Designing a minibinder against a Collinsella histidine phosphatase family protein

A surface that mixes aromatic and aliphatic side chains with charged ones poses a double problem. A binder has to cover the nonpolar groups closely, yet any polar group that it strips of water needs a new partner. Our site, on a histidine phosphatase family protein from Collinsella, is a surface of this kind, and the binder is a miniprotein of 90 residues. Every structure and every effect on binding described here comes from computation, and none is measured.

Target sequence: MIVELVRHGATRGTAARRYEGAGSDTPLSEEGARRLEGMDADPSVTVVYTSGMVRCSQTASILFPAARQVVVSGLREMAFGAFEGKSFADLADDASYRAWVEGGCTAPCPGGEDQAGFVRRTVEAFRALADERMRAGDARCVVVAHAGTVRAVASELARPAVAYFDANTPPAGRWTFSWDGAHLAVLGRPERGGGAL

Starting binder: SIQELIEDIANRVEAKSQLRAFFEEFARRLGIKLDEVSYRYFARMVNAYLKGDKEKAFEWFIIIRFGSLGEGEEEDVEFVFGGSVDEEED

The two are predicted to dock like this:
Amino acid sequence: MIVELVRHGATRGTAARRYEGAGSDTPLSEEGARRLEGMDADPSVTVVYTSGMVRCSQTASILFPAARQVVVSGLREMAFGAFEGKSFADLADDASYRAWVEGGCTAPCPGGEDQAGFVRRTVEAFRALADERMRAGDARCVVVAHAGTVRAVASELARPAVAYFDANTPPAGRWTFSWDGAHLAVLGRPERGGGAL
Amino acid sequence: SIQELIEDIANRVEAKSQLRAFFEEFARRLGIKLDEVSYRYFARMVNAYLKGDKEKAFEWFIIIRFGSLGEGEEEDVEFVFGGSVDEEED
Repeated sequence: MIVELVRHGATRGTAARRYEGAGSDTPLSEEGARRLEGMDADPSVTVVYTSGMVRCSQTASILFPAARQVVVSGLREMAFGAFEGKSFADLADDASYRAWVEGGCTAPCPGGEDQAGFVRRTVEAFRALADERMRAGDARCVVVAHAGTVRAVASELARPAVAYFDANTPPAGRWTFSWDGAHLAVLGRPERGGGAL
Repeated sequence: SIQELIEDIANRVEAKSQLRAFFEEFARRLGIKLDEVSYRYFARMVNAYLKGDKEKAFEWFIIIRFGSLGEGEEEDVEFVFGGSVDEEED
């Protein structure tokens, strides 16, 4: 089964390098929407799966204008808790943020998720979706989600392995895989640095 | 501290050819696997520190440890010892 993972288009927070997780239901920026409108839409896609966050729904509406949208809430971005809506510059002197970074970014964000819990629930949600769609005989499964979602799914499930830093995806960036019921195989990558600002 | 780690490593880099060995030391001191870190982001972190931009060096460290925070665009950057920061050593 072909799987397409698309990161949502740019928000204002994307340009400002803000943490935008499950606690931040921010829309696309005007520029982010215009960039998506300049891309080739695919009206042949009849169903698209999103995290249910507004930036994913807006992206899916632009890129897949004929598709019915189905929410898979387990594909939401990591919950950043107290860091939501803040940039590195905003957090530079924050003691909790500095402790989180010095501990390797794996501890829970205050009021948010830890990395292991985020990866586990995201990969479980993706496998459940992919298995259900493959069992139904679908030829193609199209997902619009988040940078962290794509990173978690690609790094955990791709064979040959996708290195963690190779799974970084620019806004509107698209991965194409084949799903065999256990693992993903890379068929197409987003362009290097393409949608990155 | 992370600032002390960055400082200790970066101040010992005297040529681009040393970056691979210091990258391996960096990963070892953090207790992480080399395939879990980007050599290119490490080189950018070291270069930013050597140019006197400690804040940018720390931002590259966050990208190494967590991943991209925003749009994730990587600019072409001249290395302080010459050549592109993105070029790997032999």

Each mutant is made from the best design so far, initially the starting binder, and is compared with it. Replacements are always in the binder, and they are carried forward only when the mutant ranks higher.

Mutant 1. Introduced into the binder, Tyr41Ser and Arg65Ser lower the predicted affinity. Beforehand, Tyr41 in helix 3 grazes target Phe165 and Asn168, while Arg65 in helix 4 rests against target Gly104. Serine is probably too short to reach these partners. The mutant cannot be placed reliably on the target, however, and either replacement could be responsible.

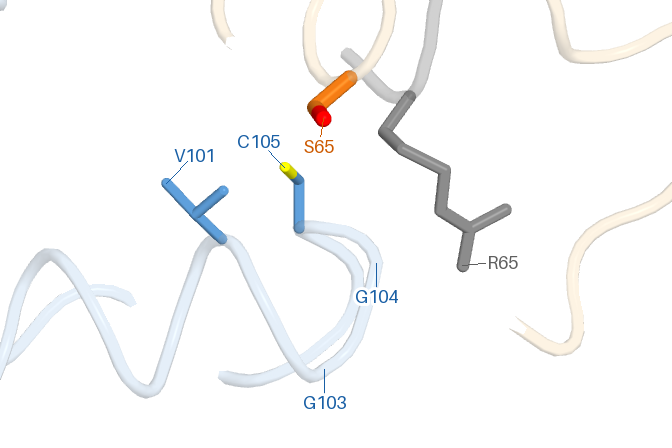
Arg65Ser near target Val101, Gly104 and Cys105, with the old side chain in gray, the new one in orange and target residues in blue. These views use one predicted model apiece and draw its polar contacts as dashes; the text follows the consensus of the predictions, so the two can differ.

Mutant 2. For Gly67Trp with Gly72Val, the predicted outcome is a loss of affinity. Both glycines lie in the loop after helix 4, with Gly67 just reaching target Arg151, Tyr164 and Asn168, and Gly72 skimming target Ala196 and Leu197. Replacing glycine adds bulk and restricts the backbone. Either effect might disturb this loop, but there is no dependable model of the complex to tell us.

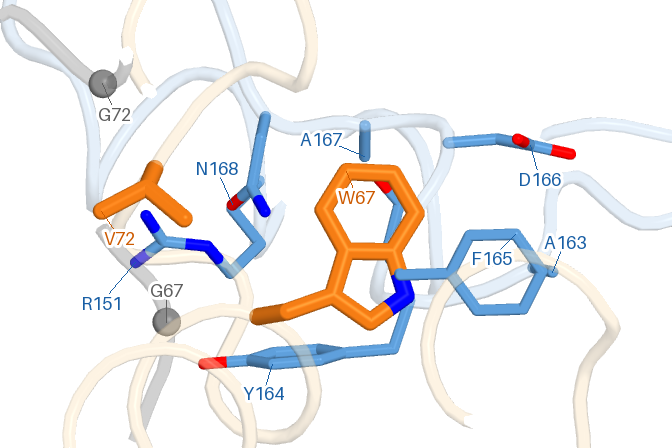
Gly67Trp and Gly72Val laid onto the earlier design's pose, with target Arg151, Tyr164, Phe165 and Asn168.

Mutant 3. The binder bearing Ile63Ala and Gly67Ser is predicted to underperform the starting design. Ile63, in helix 4, makes only marginal contact with target Arg17, and the contacts of Gly67 are similarly light. The mutant's binding mode is uncertain, and such faint contacts do not explain the loss.

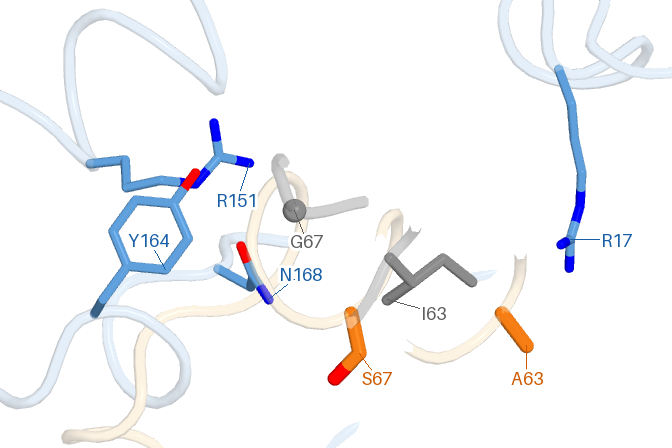
Ile63Ala and Gly67Ser overlaid on the earlier design's pose, beside target Arg17, Arg151, Tyr164 and Asn168.

Mutant 4. Together, Glu59Val and Ile62Leu compromise the computed affinity. Both positions are in helix 4, where Glu59 forms a salt bridge with target Arg17 and leans on target Phe88, and Ile62 fits against the target's hydrophobic patch of Phe88, Tyr97 and Val101. Valine cannot keep the charge pair, and leucine moves the side-chain branch outward. Either may cost binding, though no trustworthy arrangement emerges to show how.

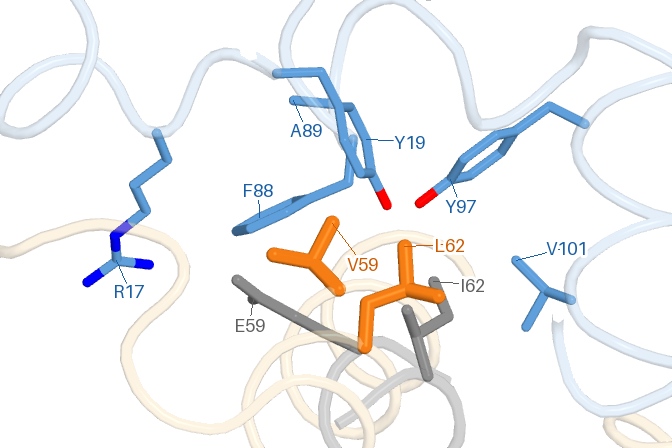
Glu59Val and Ile62Leu with target Arg17, Phe88, Tyr97 and Val101.

Mutant 5. For Glu59Ala with Phe61Val, the prediction is weaker binding. Alanine removes the carboxylate that pairs with target Arg17, and valine removes a helix 4 ring that lies against target Val101. The new contacts cannot be assigned with confidence. Both mutants lacking Glu59 fare worse, which suggests a useful salt bridge, but each carries a second replacement.

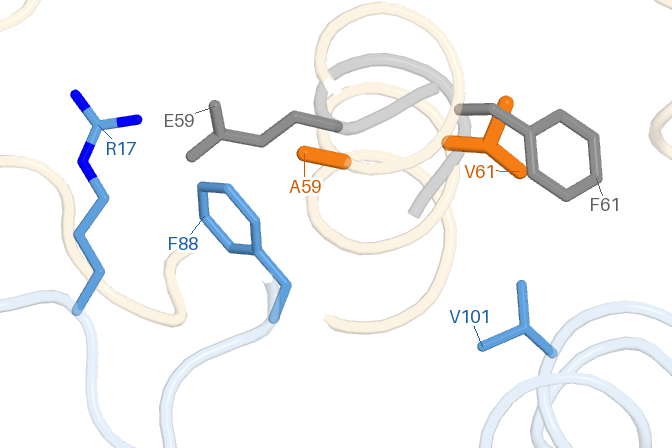
Glu59Ala and Phe61Val with target Arg17, Phe88 and Val101.

Mutant 6. The binder carrying Ile2Arg and Ile62Met falls below the starting design in predicted affinity. Ile2, in helix 1, sits against target Glu102. Arginine could in principle pair with that acid, but no well-defined complex results. Methionine, meanwhile, offers a longer, more flexible chain to target Phe88, Tyr97 and Val101, and may fit them less well than isoleucine does.

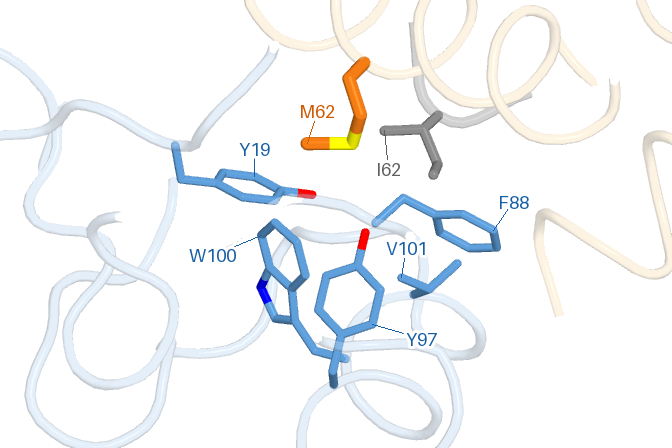
Ile62Met among target Tyr19, Phe88, Tyr97, Trp100 and Val101.

Mutant 7. Introduced together, Phe58Leu and Gly67Pro give a greatly improved predicted affinity, and both are carried forward. In helix 4, Phe58 contacts target Phe88 and Val101, whereas Leu58 here keeps only Val101. Pro67 packs against target Arg151 and Asn168, which glycine merely brushes. The binder also shifts, so that its Ser1 and the backbone of its Ile2 hydrogen-bond to target Glu102, and Ile2 meets target Gly104. Proline may stiffen the loop and the smaller leucine may let the helix settle, but their contributions cannot be separated.

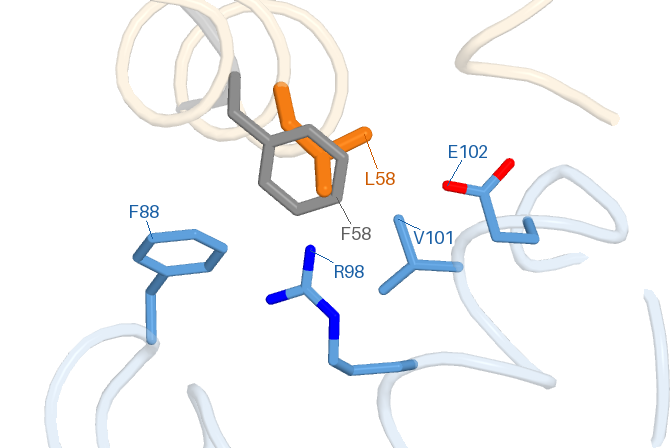
Phe58Leu with target Phe88, Arg98, Val101 and Glu102.

Mutant 8. For Ile62Lys with Ile63Leu, the predicted outcome is a large loss of affinity. The replacement at 63 is conservative and lies at the edge of the interface, by target Arg17. Lysine at 62 is the likelier cause, since burying a charge against target Phe88, Tyr97 and Val101 should be costly. This remains an inference, as the mutant finds no convincing position on the target.

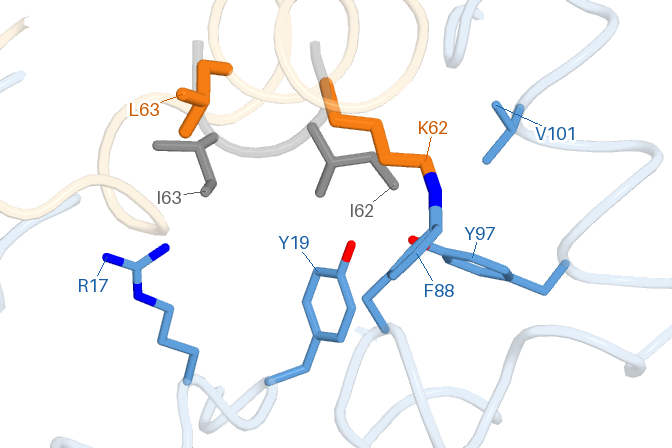
Ile62Lys and Ile63Leu with target Arg17, Phe88, Tyr97 and Val101.

Mutant 9. The binder bearing Ile62Leu and Ile63Asp is predicted to fall far short of the best design so far. Asp63 turns a glancing contact with target Arg17 into a salt bridge, while Leu62 keeps target Phe88 and Val101 but loses Tyr97. Elsewhere, binder Leu58 comes away from target Val101, and binder Leu69 from target Arg17. A new salt bridge evidently does not guarantee a gain when the packing around it loosens.

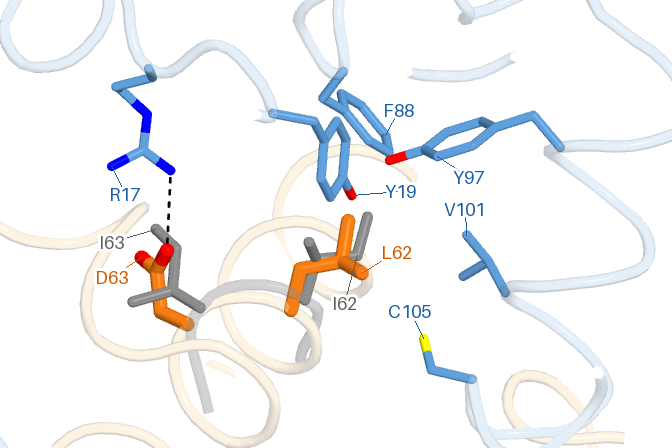
Ile62Leu and Ile63Asp with target Arg17, Tyr19, Phe88, Tyr97 and Val101.

Mutant 10. Placed in the binder, Phe61Ala and Phe66Leu sharply reduce the modelled affinity. In the best design so far, Phe61 covers target Gly104, and Phe66, just past helix 4, nestles against target Phe80, Trp100 and Cys105. Without these rings the complex is poorly defined. Their broad nonpolar faces probably matter, although we cannot say which matters more.

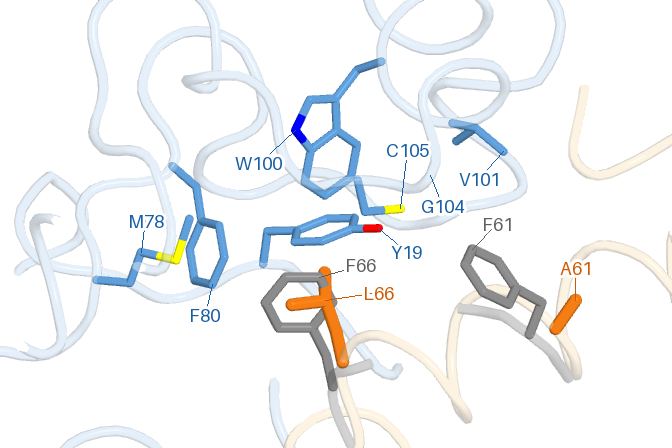
Phe61Ala and Phe66Leu with target Phe80, Trp100, Gly104 and Cys105.

Mutant 11. For Leu34Ile with Arg65Leu, the prediction is essentially no change in affinity, so neither is kept. Loop residue 34 gives up a faint contact with target Ala163. Leu65 loses arginine's hydrogen bonds to target Gln115 and the Gly104 backbone, but still lies against target Cys105. The hydrocarbon part of residue 65 may therefore count for more than its polar tip, which would also fit the loss with serine in mutant 1.

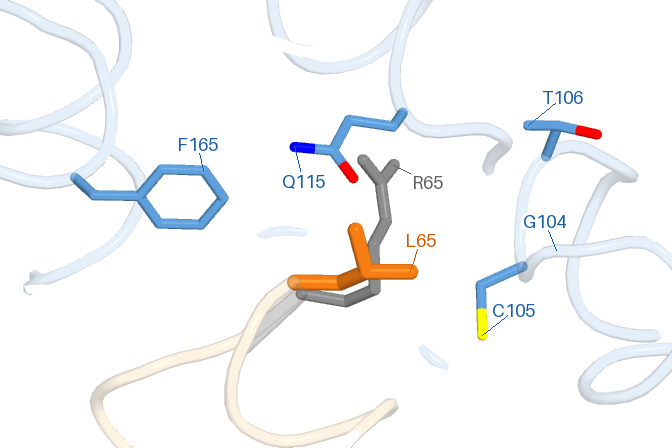
Arg65Leu with target Gly104, Cys105, Thr106 and Gln115.

Mutant 12. The binder carrying Ile2Phe and Ile62Tyr ranks far below the best design so far in computed affinity. Ile2 packs against target Glu102 and Gly104 and hydrogen-bonds to Glu102 through its backbone, while Ile62 occupies the hydrophobic patch. An aromatic ring could crowd either place, but the mutant's placement is too uncertain to confirm this.

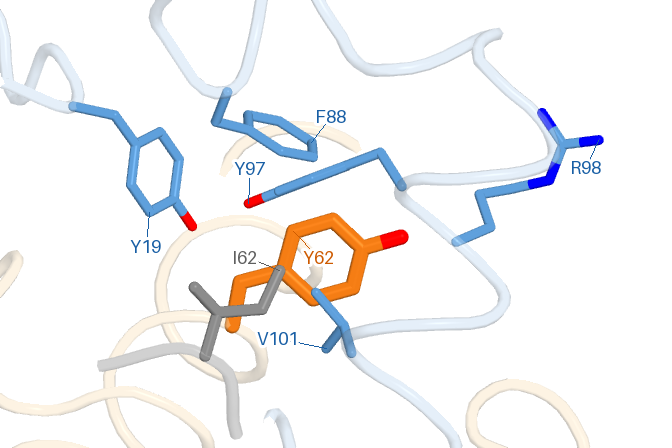
Ile62Tyr with target Tyr19, Phe88, Tyr97 and Val101.

Mutant 13. Introduced alone, Ile62Val improves the predicted affinity and is carried forward. Valine keeps isoleucine's β-branch with one carbon fewer. It holds target Phe88 and Val101 and lets go of Tyr97, while binder Phe66 gains contact with target Met78. Leu62 also loses Tyr97 in mutant 9, so that contact alone does not decide the outcome. More plausibly, a compact residue here lets its neighbours seat better.

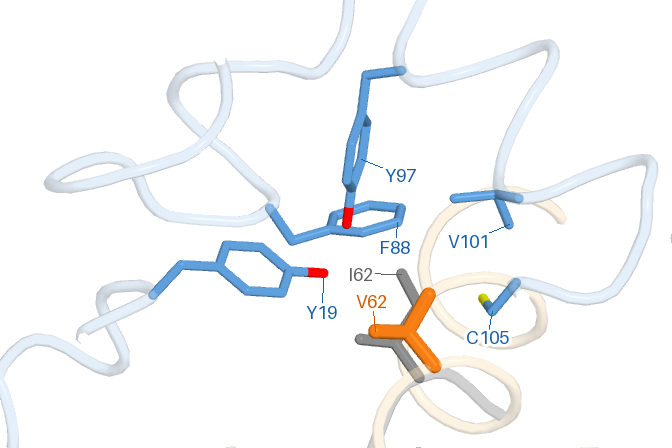
Ile62Val with target Phe88, Tyr97, Val101 and Cys105.

Mutant 14. For Tyr41Ile with Leu69Thr, the expected outcome is a loss of affinity. Residue 41 loses its light touch on target Tyr164. In the loop, Leu69 spans target Arg17 and Tyr19, whereas the shorter, more polar threonine reaches only Tyr19. Binder Ser1 also stops packing against target Glu102, and a new contact between binder Glu71 and target Thr14 apparently fails to compensate.

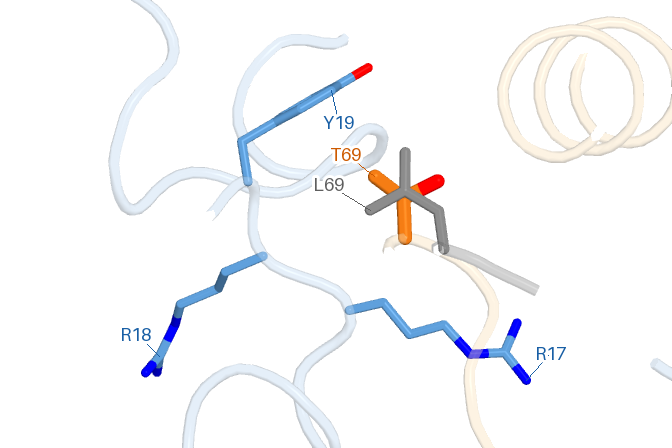
Leu69Thr with target Arg17, Arg18 and Tyr19.

Mutant 15. The binder bearing Phe23Arg and Asp35Leu is predicted to outperform the best design so far, and both replacements are kept. In helix 2, Phe23 has no consistent target contact, and Arg23 only skims target Tyr164. Loop residue 35 trades a main-chain hydrogen bond with that tyrosine for packing against target Ser155 and Phe165. Binder Lys33 gains a hydrogen bond to the target Ser155 backbone, although binder Ser1 loses its packing against target Glu102. The added nonpolar contact of Leu35 is the likeliest explanation, but it is not tested alone.

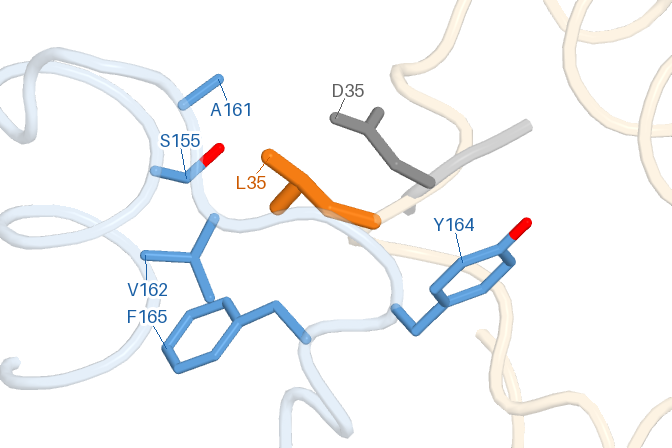
Asp35Leu with target Ser155, Tyr164 and Phe165.

Mutant 16. With Gly72Gln in the binder, the predicted affinity is conserved, and the replacement is not kept. Gly72 now has no stable partner on the target, and glutamine only just reaches target Ala15 and Arg17. Binder Leu35 adds a contact with target Ala161, to no evident benefit. Position 72 appears peripheral in this design.

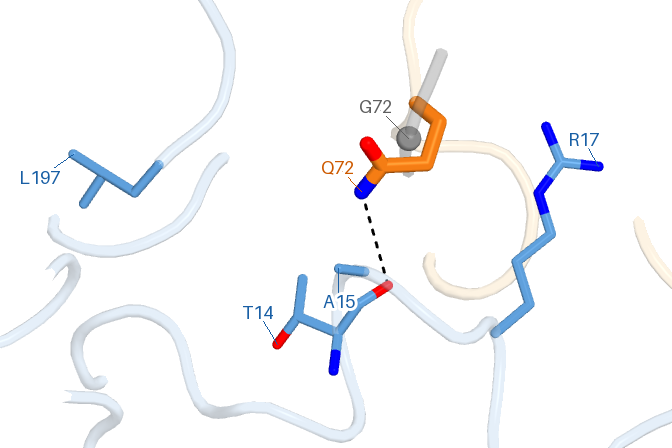
Gly72Gln with target Thr14, Ala15, Arg17 and Leu197.

Mutant 17. For Tyr41Gln with Pro67Trp, the predicted affinity is about the same, and neither is kept. Residue 41 exchanges packing against target Leu197 for a slight touch on target Asn168. Trp67 gives up proline's packing against target Arg151 and Asn168 to lie on target Arg17, Arg18 and Tyr19, with a backbone hydrogen bond to Asn168. Binder Lys33 and Leu35 gain packing, and binder Glu36 forms a salt bridge with target Arg151, while binder Arg65 leaves target Cys105. Gains and losses seem to cancel. Trp67 also appears in mutant 2, so the loss there may reflect Gly72Val or the different background.

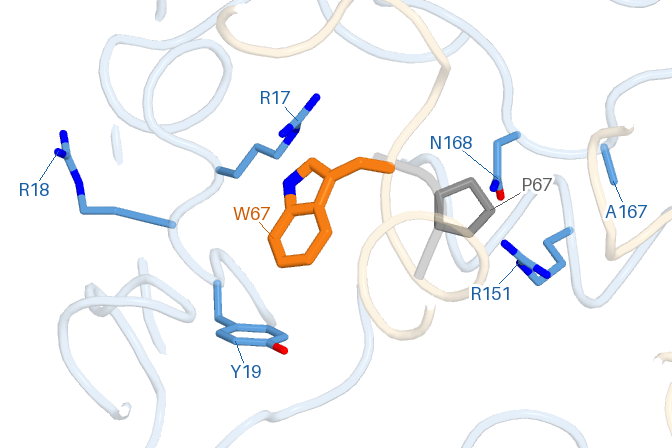
Pro67Trp with target Arg17, Arg18, Tyr19, Arg151 and Asn168.

The best design overall is mutant 15, which carries Phe23Arg, Asp35Leu, Phe58Leu, Ile62Val and Gly67Pro. Its predicted binding is far better than that of the starting binder, and its interface is modelled with confidence.

Final binder: SIQELIEDIANRVEAKSQLRAFREEFARRLGIKLLEVSYRYFARMVNAYLKGDKEKALEWFVIIRFPSLGEGEEEDVEFVFGGSVDEEED

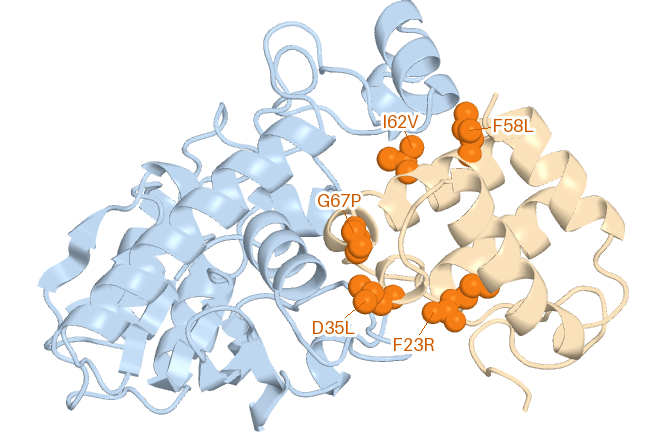
The whole final complex, with the target in pale blue, the binder in pale orange and the side chains that differ from the start as orange spheres.

What does this target want from a binder? The predictions favor a nonpolar centre built on helix 4 and the loop after it. Binder Leu58 and Val62 cover target Phe88 and Val101, binder Phe61 lies over target Gly104, and binder Phe66 meets target Met78, Phe80, Trp100 and Cys105. A small β-branched residue at 62 is the best-supported preference, because it is tested alone. Position 65 seems to need enough hydrocarbon to reach the target, and position 67 is well served by proline, with tryptophan tolerated in one setting.

Around this centre, the favored design places Leu35 against target Ser155 and Phe165, and Leu69 against target Arg17 and Tyr19. Its N-terminus hydrogen-bonds to target Glu102, and its Glu55, Glu71 and Glu74 pair with target Arg98, Arg7 and Arg17, respectively, though no mutant tests those pairs.

The warnings all come from paired replacements and are correspondingly less certain. The predictions argue against long, bulky or charged residues at 62, large residues at 2, and trimming the side chains at 59, 61, 66 or 69. They also disfavor gaining a salt bridge at the expense of close nonpolar packing.